A phenylalanine at the start of a strand stood out in this site on a bacterial putative pre-16S rRNA nuclease. It lay between a loop bearing leucine and methionine and a helical surface that mixed charged and nonpolar side chains. The binder was a 65-residue minibinder that met this site with two helices. All structures and binding effects described here were inferred by computation, and none was observed in an experiment.

Target sequence: MYRLKEERTLAIDFGSKRIGIAITDPLNMFAYPLTTLSNDSTFIEKFKKILTEYSVVRIIVGMPYKESGEESVTGKVVLEFVENLKKQVTLEIILADERYSSEIAKQRIIESVPSKKKRRDKSLLDKNAAAVILEDYLRSNCS

Starting binder: QNSKNYSKEEQLARLEKQYKLLMEGYEKEYDEFYKEGDEEEMYNVLVRMANAKEMYQFWREKILQ

Backbone model:
Amino acid sequence: MYRLKEERTLAIDFGSKRIGIAITDPLNMFAYPLTTLSNDSTFIEKFKKILTEYSVVRIIVGMPYKESGEESVTGKVVLEFVENLKKQVTLEIILADERYSSEIAKQRIIESVPSKKKRRDKSLLDKNAAAVILEDYLRSNCS
Amino acid sequence: QNSKNYSKEEQLARLEKQYKLLMEGYEKEYDEFYKEGDEEEMYNVLVRMANAKEMYQFWREKILQ
């Protein structure tokens, strides 16, 4: 009867050293932590491969506002990242509030990872934080 | 995603199909990590399965409104 569109949404949890990435299923109903990339000169080529491999049509970037709603110093760095990303890709880029997503991801890791050594695996934290950002987006934009 | 042109029954069928595929994928990942002895990734898969169940409940309630 009807052909599925495989058009996915991707979320980024930007960090100075590492960038966490999560992606949706083709129906944009569930978020999945995909990977963590190094924030260095290899990022953009690796990122573009992900965009093509998964047929991504929309990018969500977490914006770390202060609890008061003001932009943080870290938020300004994220805006610079977004401006540079816009020069490299033509996809829609949306900023999403991430004030609490990192704490949620930390709690999930604490609850799911028994070793303190493994709980400090920053790559696992980063991609789970991106998944929280994406879940929040999906809940807010489901109509 | 949830088009206005789909009946509630069709929307629920699409949700159930996607949820089943996702959970089957997670079950396979869990089994693979178990064979590798990667306890960190095993627990992460369980967390992702719990989250998927919560998102499934969210979508189901949304459709049935």
């Amino acid at each position: 009867m009807y052909r599925l569109k495989e058009e996915r949404t991707l979320a980024i949890d930007f960090g100075s050293k590492r960038i966490g990435i999560a992606i949706t299923d083709p129906l944009n109903m569930f978020a999945y932590p995909l990977t963590t990339l190094s924030n260095d000169s290899t990022f953009i080529e690796k990122f573009k491969k992900i965009l093509t491999e998964y047929s991504v049509v929309r990018i969500i970037v977490g914006m770390p506002y202060k609890e008061s709603g003001e932009e943080s110093v870290t938020g300004k760095v994220v805006l610079e990242f977004v401006e540079n990303l816009k020069k490299q890709v033509t996809l829609e880029i949306i900023l999403a509030d991430e004030r609490y997503s990192s704490e949620i991801a930390k709690q999930r890791i604490i609850e799911s990872v028994p070793s303190k050594k493994k709980r400090r695996d920053k790559s696992l934290l980063d991609k789970n934080a991106a998944a929280v950002i994406l879940e929040d987006y999906l809940r807010s934009n489901c109509s | 995603q949830n088009s206005k042109n789909y009946s509630k029954e069709e929307q629920l069928a699409r949700l159930e199909k996607q949820y089943k595929l996702l959970m089957e994928g997670y079950e396979k990942e869990y089994d693979e990590f178990y064979k590798e002895g990667d306890e960190e990734e095993m627990y992460n898969v369980l967390v992702r399965m719990a989250n998927a169940k919560e998102m499934y409940q969210f979508w189901r309630e949304k459709i049935l409104q």

That phenylalanine, target F30, was initially surrounded by binder L15, Q18, Y19 and L22 from the first helix and M55 and Y56 from the second. Each candidate was made from the reference, meaning the best design up to that point, and was compared with it.

The first candidate was V47F, in the binder's second helix, where the valine had rested against target R108 and S112. It amounted to a large upgrade in predicted binding and became the reference. The pose shifted, F47 settled against target N128, and binder E40 gained a salt bridge to target K127. The larger ring probably filled the space beside the target's helices better, though the repositioning may also have contributed.

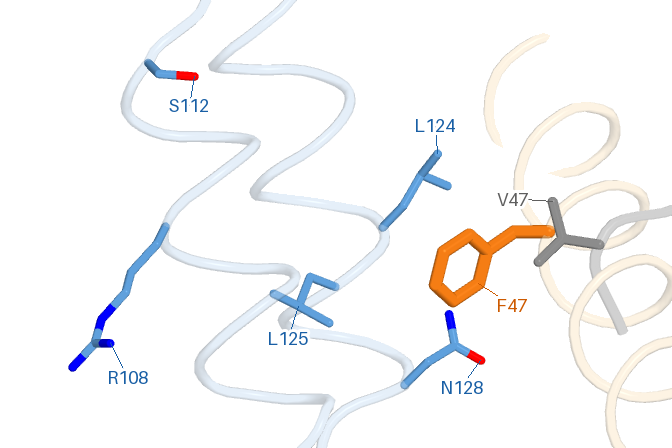
V47F near target R108, S112, L124 and N128, with the old side chain gray, the new one orange and the target's residues blue. Here and below, any dashes link polar atoms that lie close in one sampled model; the text goes by what most predictions agree on, which may be fewer bonds.

Q18T/N44D/W59N altered both helices. Q18 had touched target D25, L27 and F30, while N44 had met target L124 and hydrogen-bonded to N128. W59 had lain against target M29 and C142, with a hydrogen bond to the M29 backbone. Predicted binding worsened sharply, and no reliable pose emerged. Disturbing so many polar anchors together may have been too much, but no single mutation could be blamed.

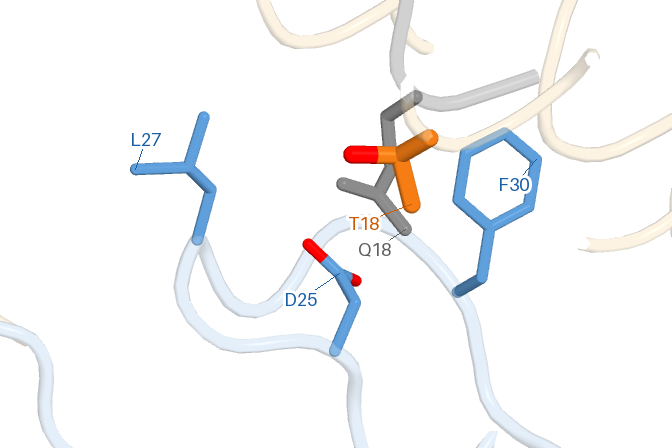
Q18T with target D25, L27 and F30.

In Y6L/Y19E/E54N, the loop residue Y6 had only grazed target L4, Y19 had leaned on target F30, and E54 had brushed target K106 and R139. Carrying these mutations, the binder was expected to attach far less firmly, and it could not be placed with confidence. A carboxylate beside the F30 ring was one plausible cause, although it was never tested alone.

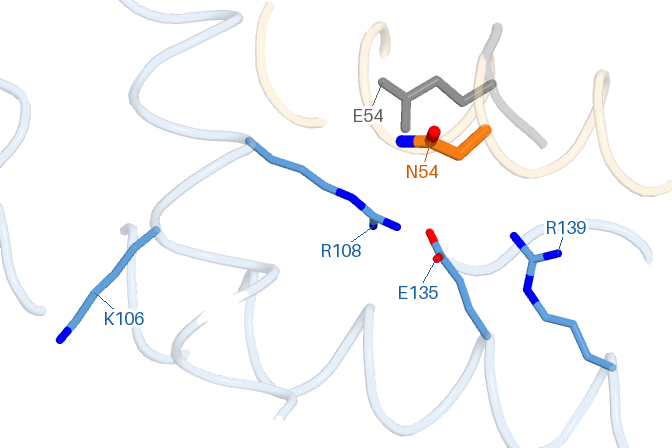
E54N with target K106, R108, E135 and R139.

N51D/E54Q/W59L stayed within the second helix. N51 had hydrogen-bonded to target K106, E54 had lightly touched K106 and R139, and W59 had held M29 and C142. Together the mutations severely compromised the computed affinity, leaving the pose uncertain. Leucine could not make tryptophan's side-chain hydrogen bond, but the rearranged charges might also have mattered.

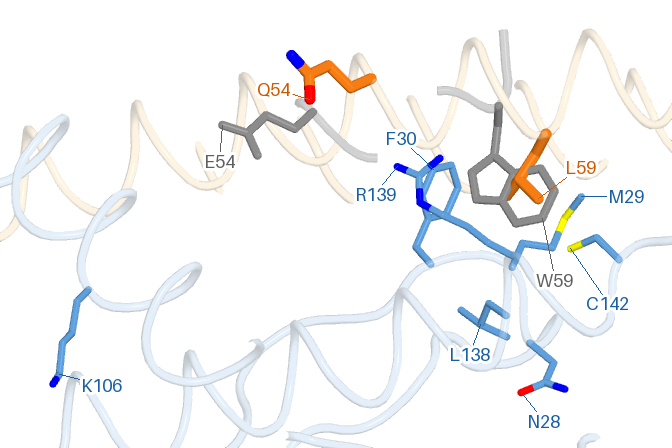
W59L and E54Q with target M29, F30, K106, R139 and C142.

M55A shortened a second-helix side chain that had reached target F30, E135, L138 and R139. My read of the prediction was a clear loss in affinity. Alanine kept only F30, and new contacts from binder Y43 and R48 did not compensate. Methionine's length seemed necessary to span the gap between the target's strand and helix.

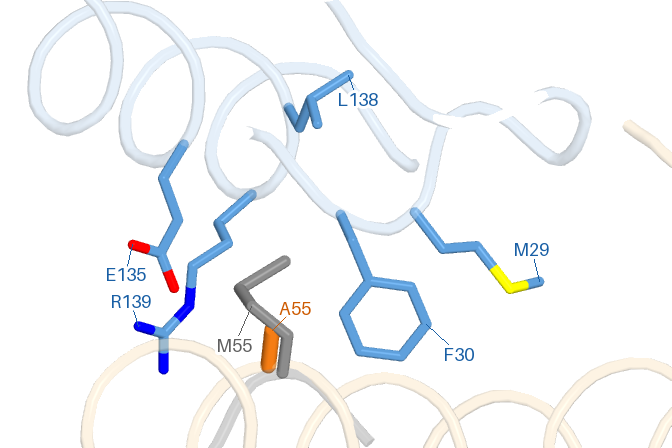
M55A with target F30, E135, L138 and R139.

N51S replaced the asparagine that had hydrogen-bonded to target K106. It counted as a downgrade to modelled binding. The serine bonded to target R108 and E135 instead, but the pose moved, bringing binder E40 close to the like-charged target D121 and taking binder Y43 off target R120. Those side effects may have outweighed the new bonds.

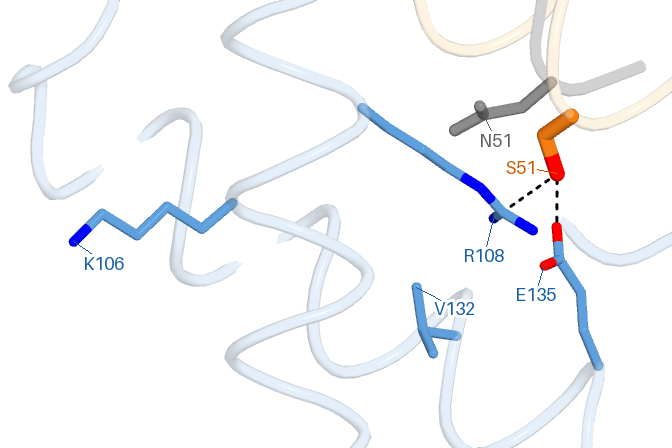
N51S with target K106, R108, V132 and E135.

M55Y put an aromatic ring where methionine had lain among target F30, E135, L138 and R139. Computed binding fell steeply, with no trustworthy pose. Taken with the alanine result, this suggested a space that suited a long, flexible side chain, with too little room for a rigid ring.

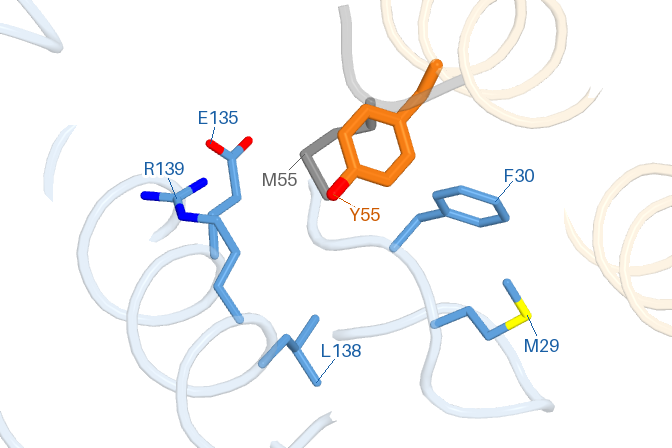
M55Y with target F30, E135, L138 and R139.

R14Q/W59V/K62F changed the binder's contacts with the target's loops. R14 in the first helix had touched L27, W59 had covered M29 and C142, and K62, late in the second helix, had also met C142. This binder was predicted to hold on much less firmly, and its placement was unresolved. Valine lacked tryptophan's reach and hydrogen-bond donor, though its share of the loss was unknown.

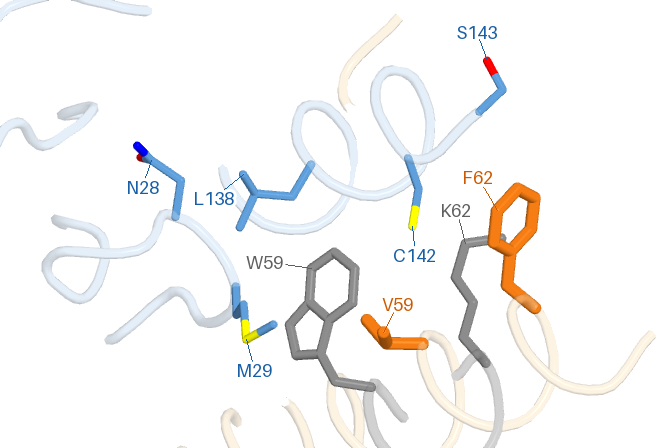
W59V and K62F with target M29, L138, C142 and S143.

K62M removed the charge from the lysine beside target C142. Introduced alone, it greatly reduced the predicted affinity. Methionine still touched C142, while the pose shifted and binder Y43 exchanged target R120 for P114. The contacts did not explain so large a loss.

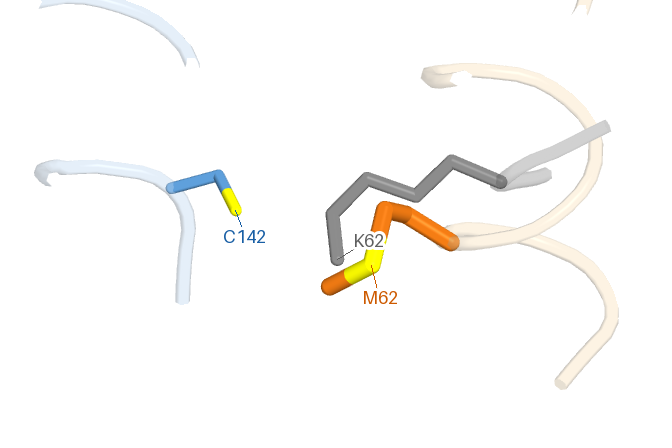
K62M beside target C142.

Next came L15M/Y26V/E41D. In the first helix, L15 had rested on target M29 and F30 and Y26 had skimmed A31 and Y32; in the second, E41 had formed a salt bridge with target K127. The computed verdict was a large loss in affinity. M15 kept both partners, but V26 and D41 made no lasting contact, and in the shifted pose binder N44 lost its bond to target N128. Aspartate may have been too short to reach K127, one of several possible causes.

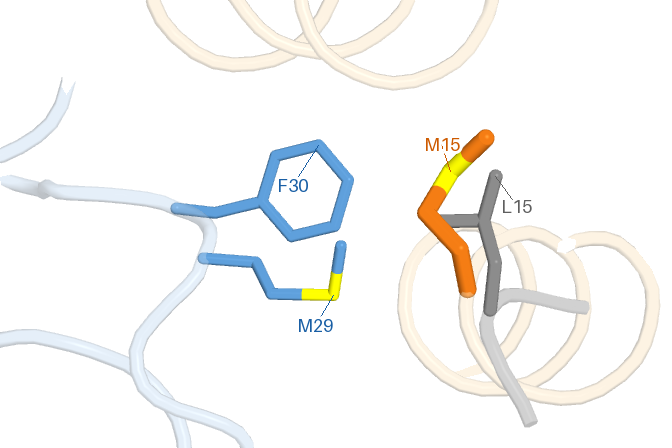
L15M with target M29 and F30.

N2Q lengthened a residue in the binder's N-terminal loop that had only just reached target L27. It was essentially neutral for predicted binding, and the reference stayed. Q2 had no persistent partner, suggesting that the original touch had contributed little.

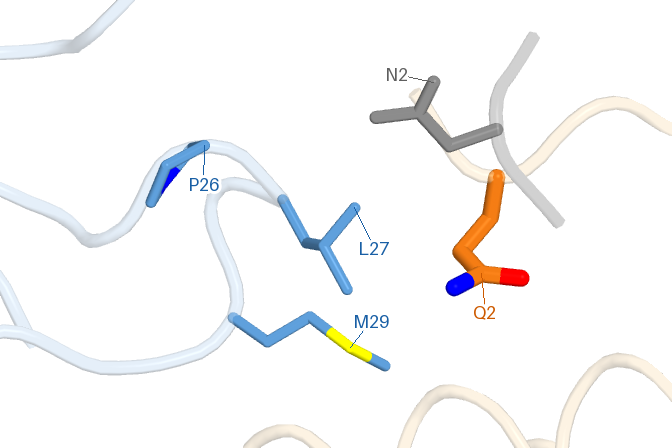
N2Q near target P26, L27 and M29.

N51S/A52V/E61K combined three second-helix mutations. N51 had bonded to target K106, A52 had grazed target F30, and E61 had made no stable contact. Modelled binding improved, and this candidate became the reference, with V47F retained. S51 touched target R108 and hydrogen-bonded to E135, V52 sat against F30, and K61 remained free of the target. Binder F47 gained target A105, while binder Y19 left F30. Since N51S alone had been unfavorable, the gain presumably depended on its companions. Valine's added bulk at F30 was the most visible explanation, but it was not isolated.

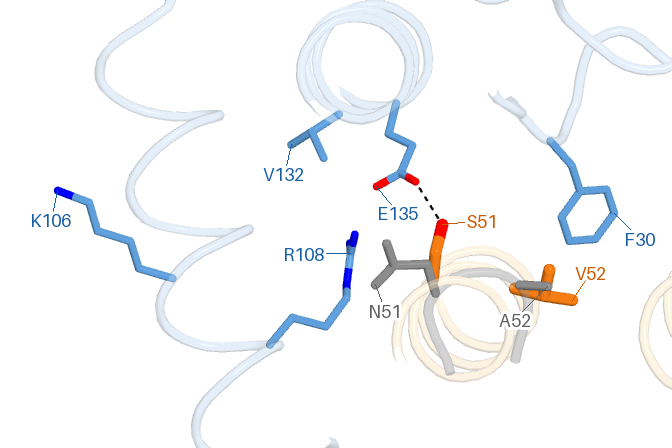
N51S and A52V with target F30, K106, R108 and E135.

In Q1N/N44D/W59Y, the terminal Q1 had lacked a regular partner, N44 had engaged target L124 and N128, and W59 had engaged target M29 and C142. With these mutations, the expected attachment was far weaker. N1 stayed unengaged, D44 traded its partners for a salt bridge to target K127, and Y59 kept the M29 backbone bond and both contacts while adding F30. However, the pose shifted and first-helix contacts with target D25, L27 and F30 were lost, which may have cost more than was gained.

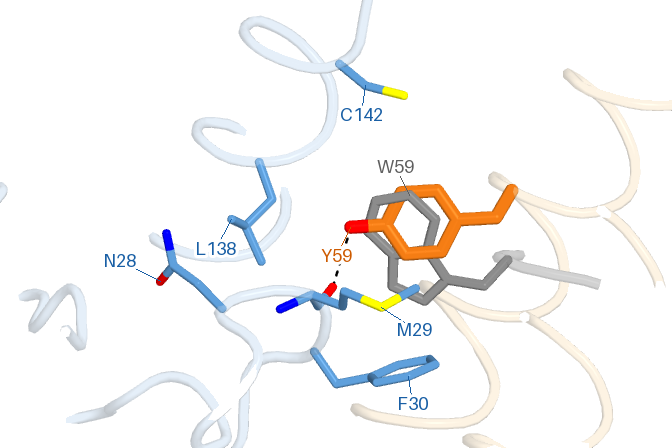
W59Y with target M29, F30, L138 and C142.

Y26F removed the hydroxyl from a first-helix ring that had made slight contact with target Y32. The resulting affinity was predicted to be lower. F26 lay more fully against Y32, but the binder moved, and its E40 lost both a hydrogen bond to target S123 and the salt bridge to K127. Closer aromatic contact apparently came at the expense of polar anchoring elsewhere.

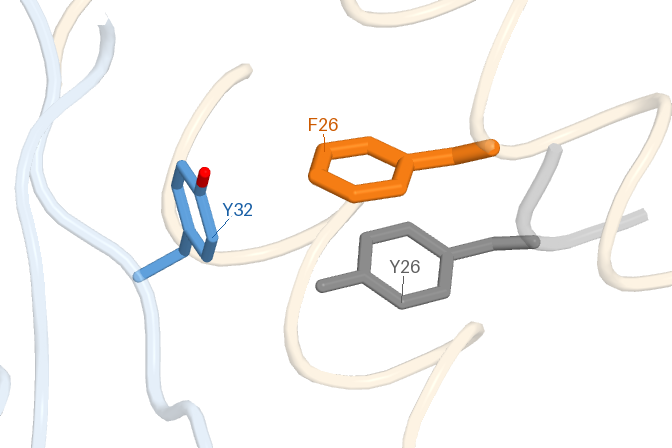
Y26F beside target Y32.

F47W/A50L/S51T enlarged neighboring side chains on the second helix. F47 had by then nestled among target A105, R108, I109, N128 and V132; A50 and S51 had touched R108, and S51 had bonded to E135. I read the prediction as a major loss in affinity. W47 exchanged V132 for L124, L50 stayed on R108, and T51 moved its hydrogen bond to R108. Binder R48 lost its salt bridge to target E135, and binder Q18 its bond to target D25. The combined bulk may have crowded this polar network.

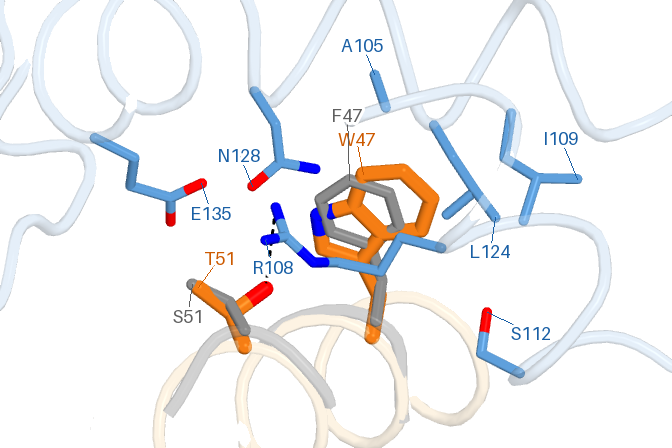
F47W and S51T with target A105, R108, I109, L124, N128 and E135.

Q1N on its own shortened the binder's first residue, which had made no consistent target contact. It proved a neutral mutation for computed binding and was not kept. N1 only brushed target L27, N28 and M29, as might be expected of a loose terminus.

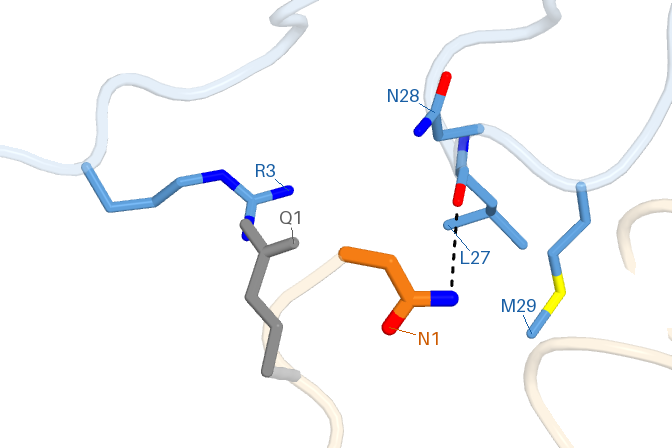
Q1N near target L27, N28 and M29, with the old binder laid onto the new pose.

The best design overall was V47F/N51S/A52V/E61K, whose predicted binding was far better than the start's and whose modelled interface was confident.

Final binder: QNSKNYSKEEQLARLEKQYKLLMEGYEKEYDEFYKEGDEEEMYNVLFRMASVKEMYQFWRKKILQ

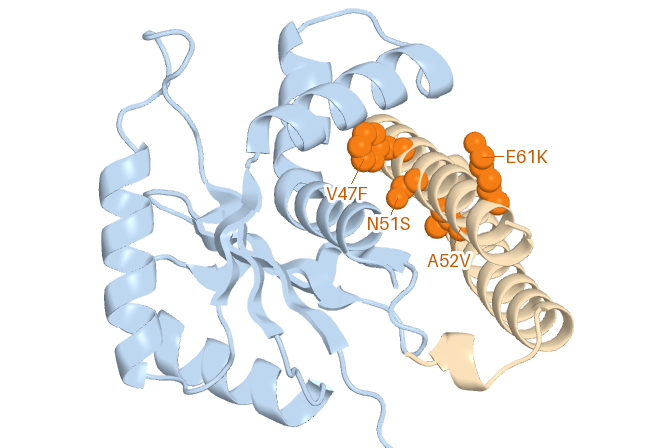
The whole final complex, with the target pale blue, the binder pale orange and the side chains that differ from the start as orange spheres.

For this target, the predictions favored phenylalanine at binder position 47, among target A105, R108, I109, N128 and V132, and a flexible methionine at 55, reaching from target F30 to L138 and R139. F30 was covered by binder L15, Q18, L22, V52 and Y56, a largely nonpolar shell. Toward target M29 and C142, the favored arrangement retained binder W59 and K62, although tryptophan was only ever replaced alongside other mutations.

The favored polar anchors were binder glutamates at 40 and 41 for target K127, asparagine at 44 for N128, arginine at 48 for the A31 backbone and E135, and glutamine at 18 for D25. Their support came from contacts and combined mutations, and serine at 51 helped, if at all, only in company. The predictions argued against alanine or tyrosine at 55, methionine at 62, phenylalanine at 26, and enlarging 47, 50 and 51 together, while conservative changes at the first two residues made little difference.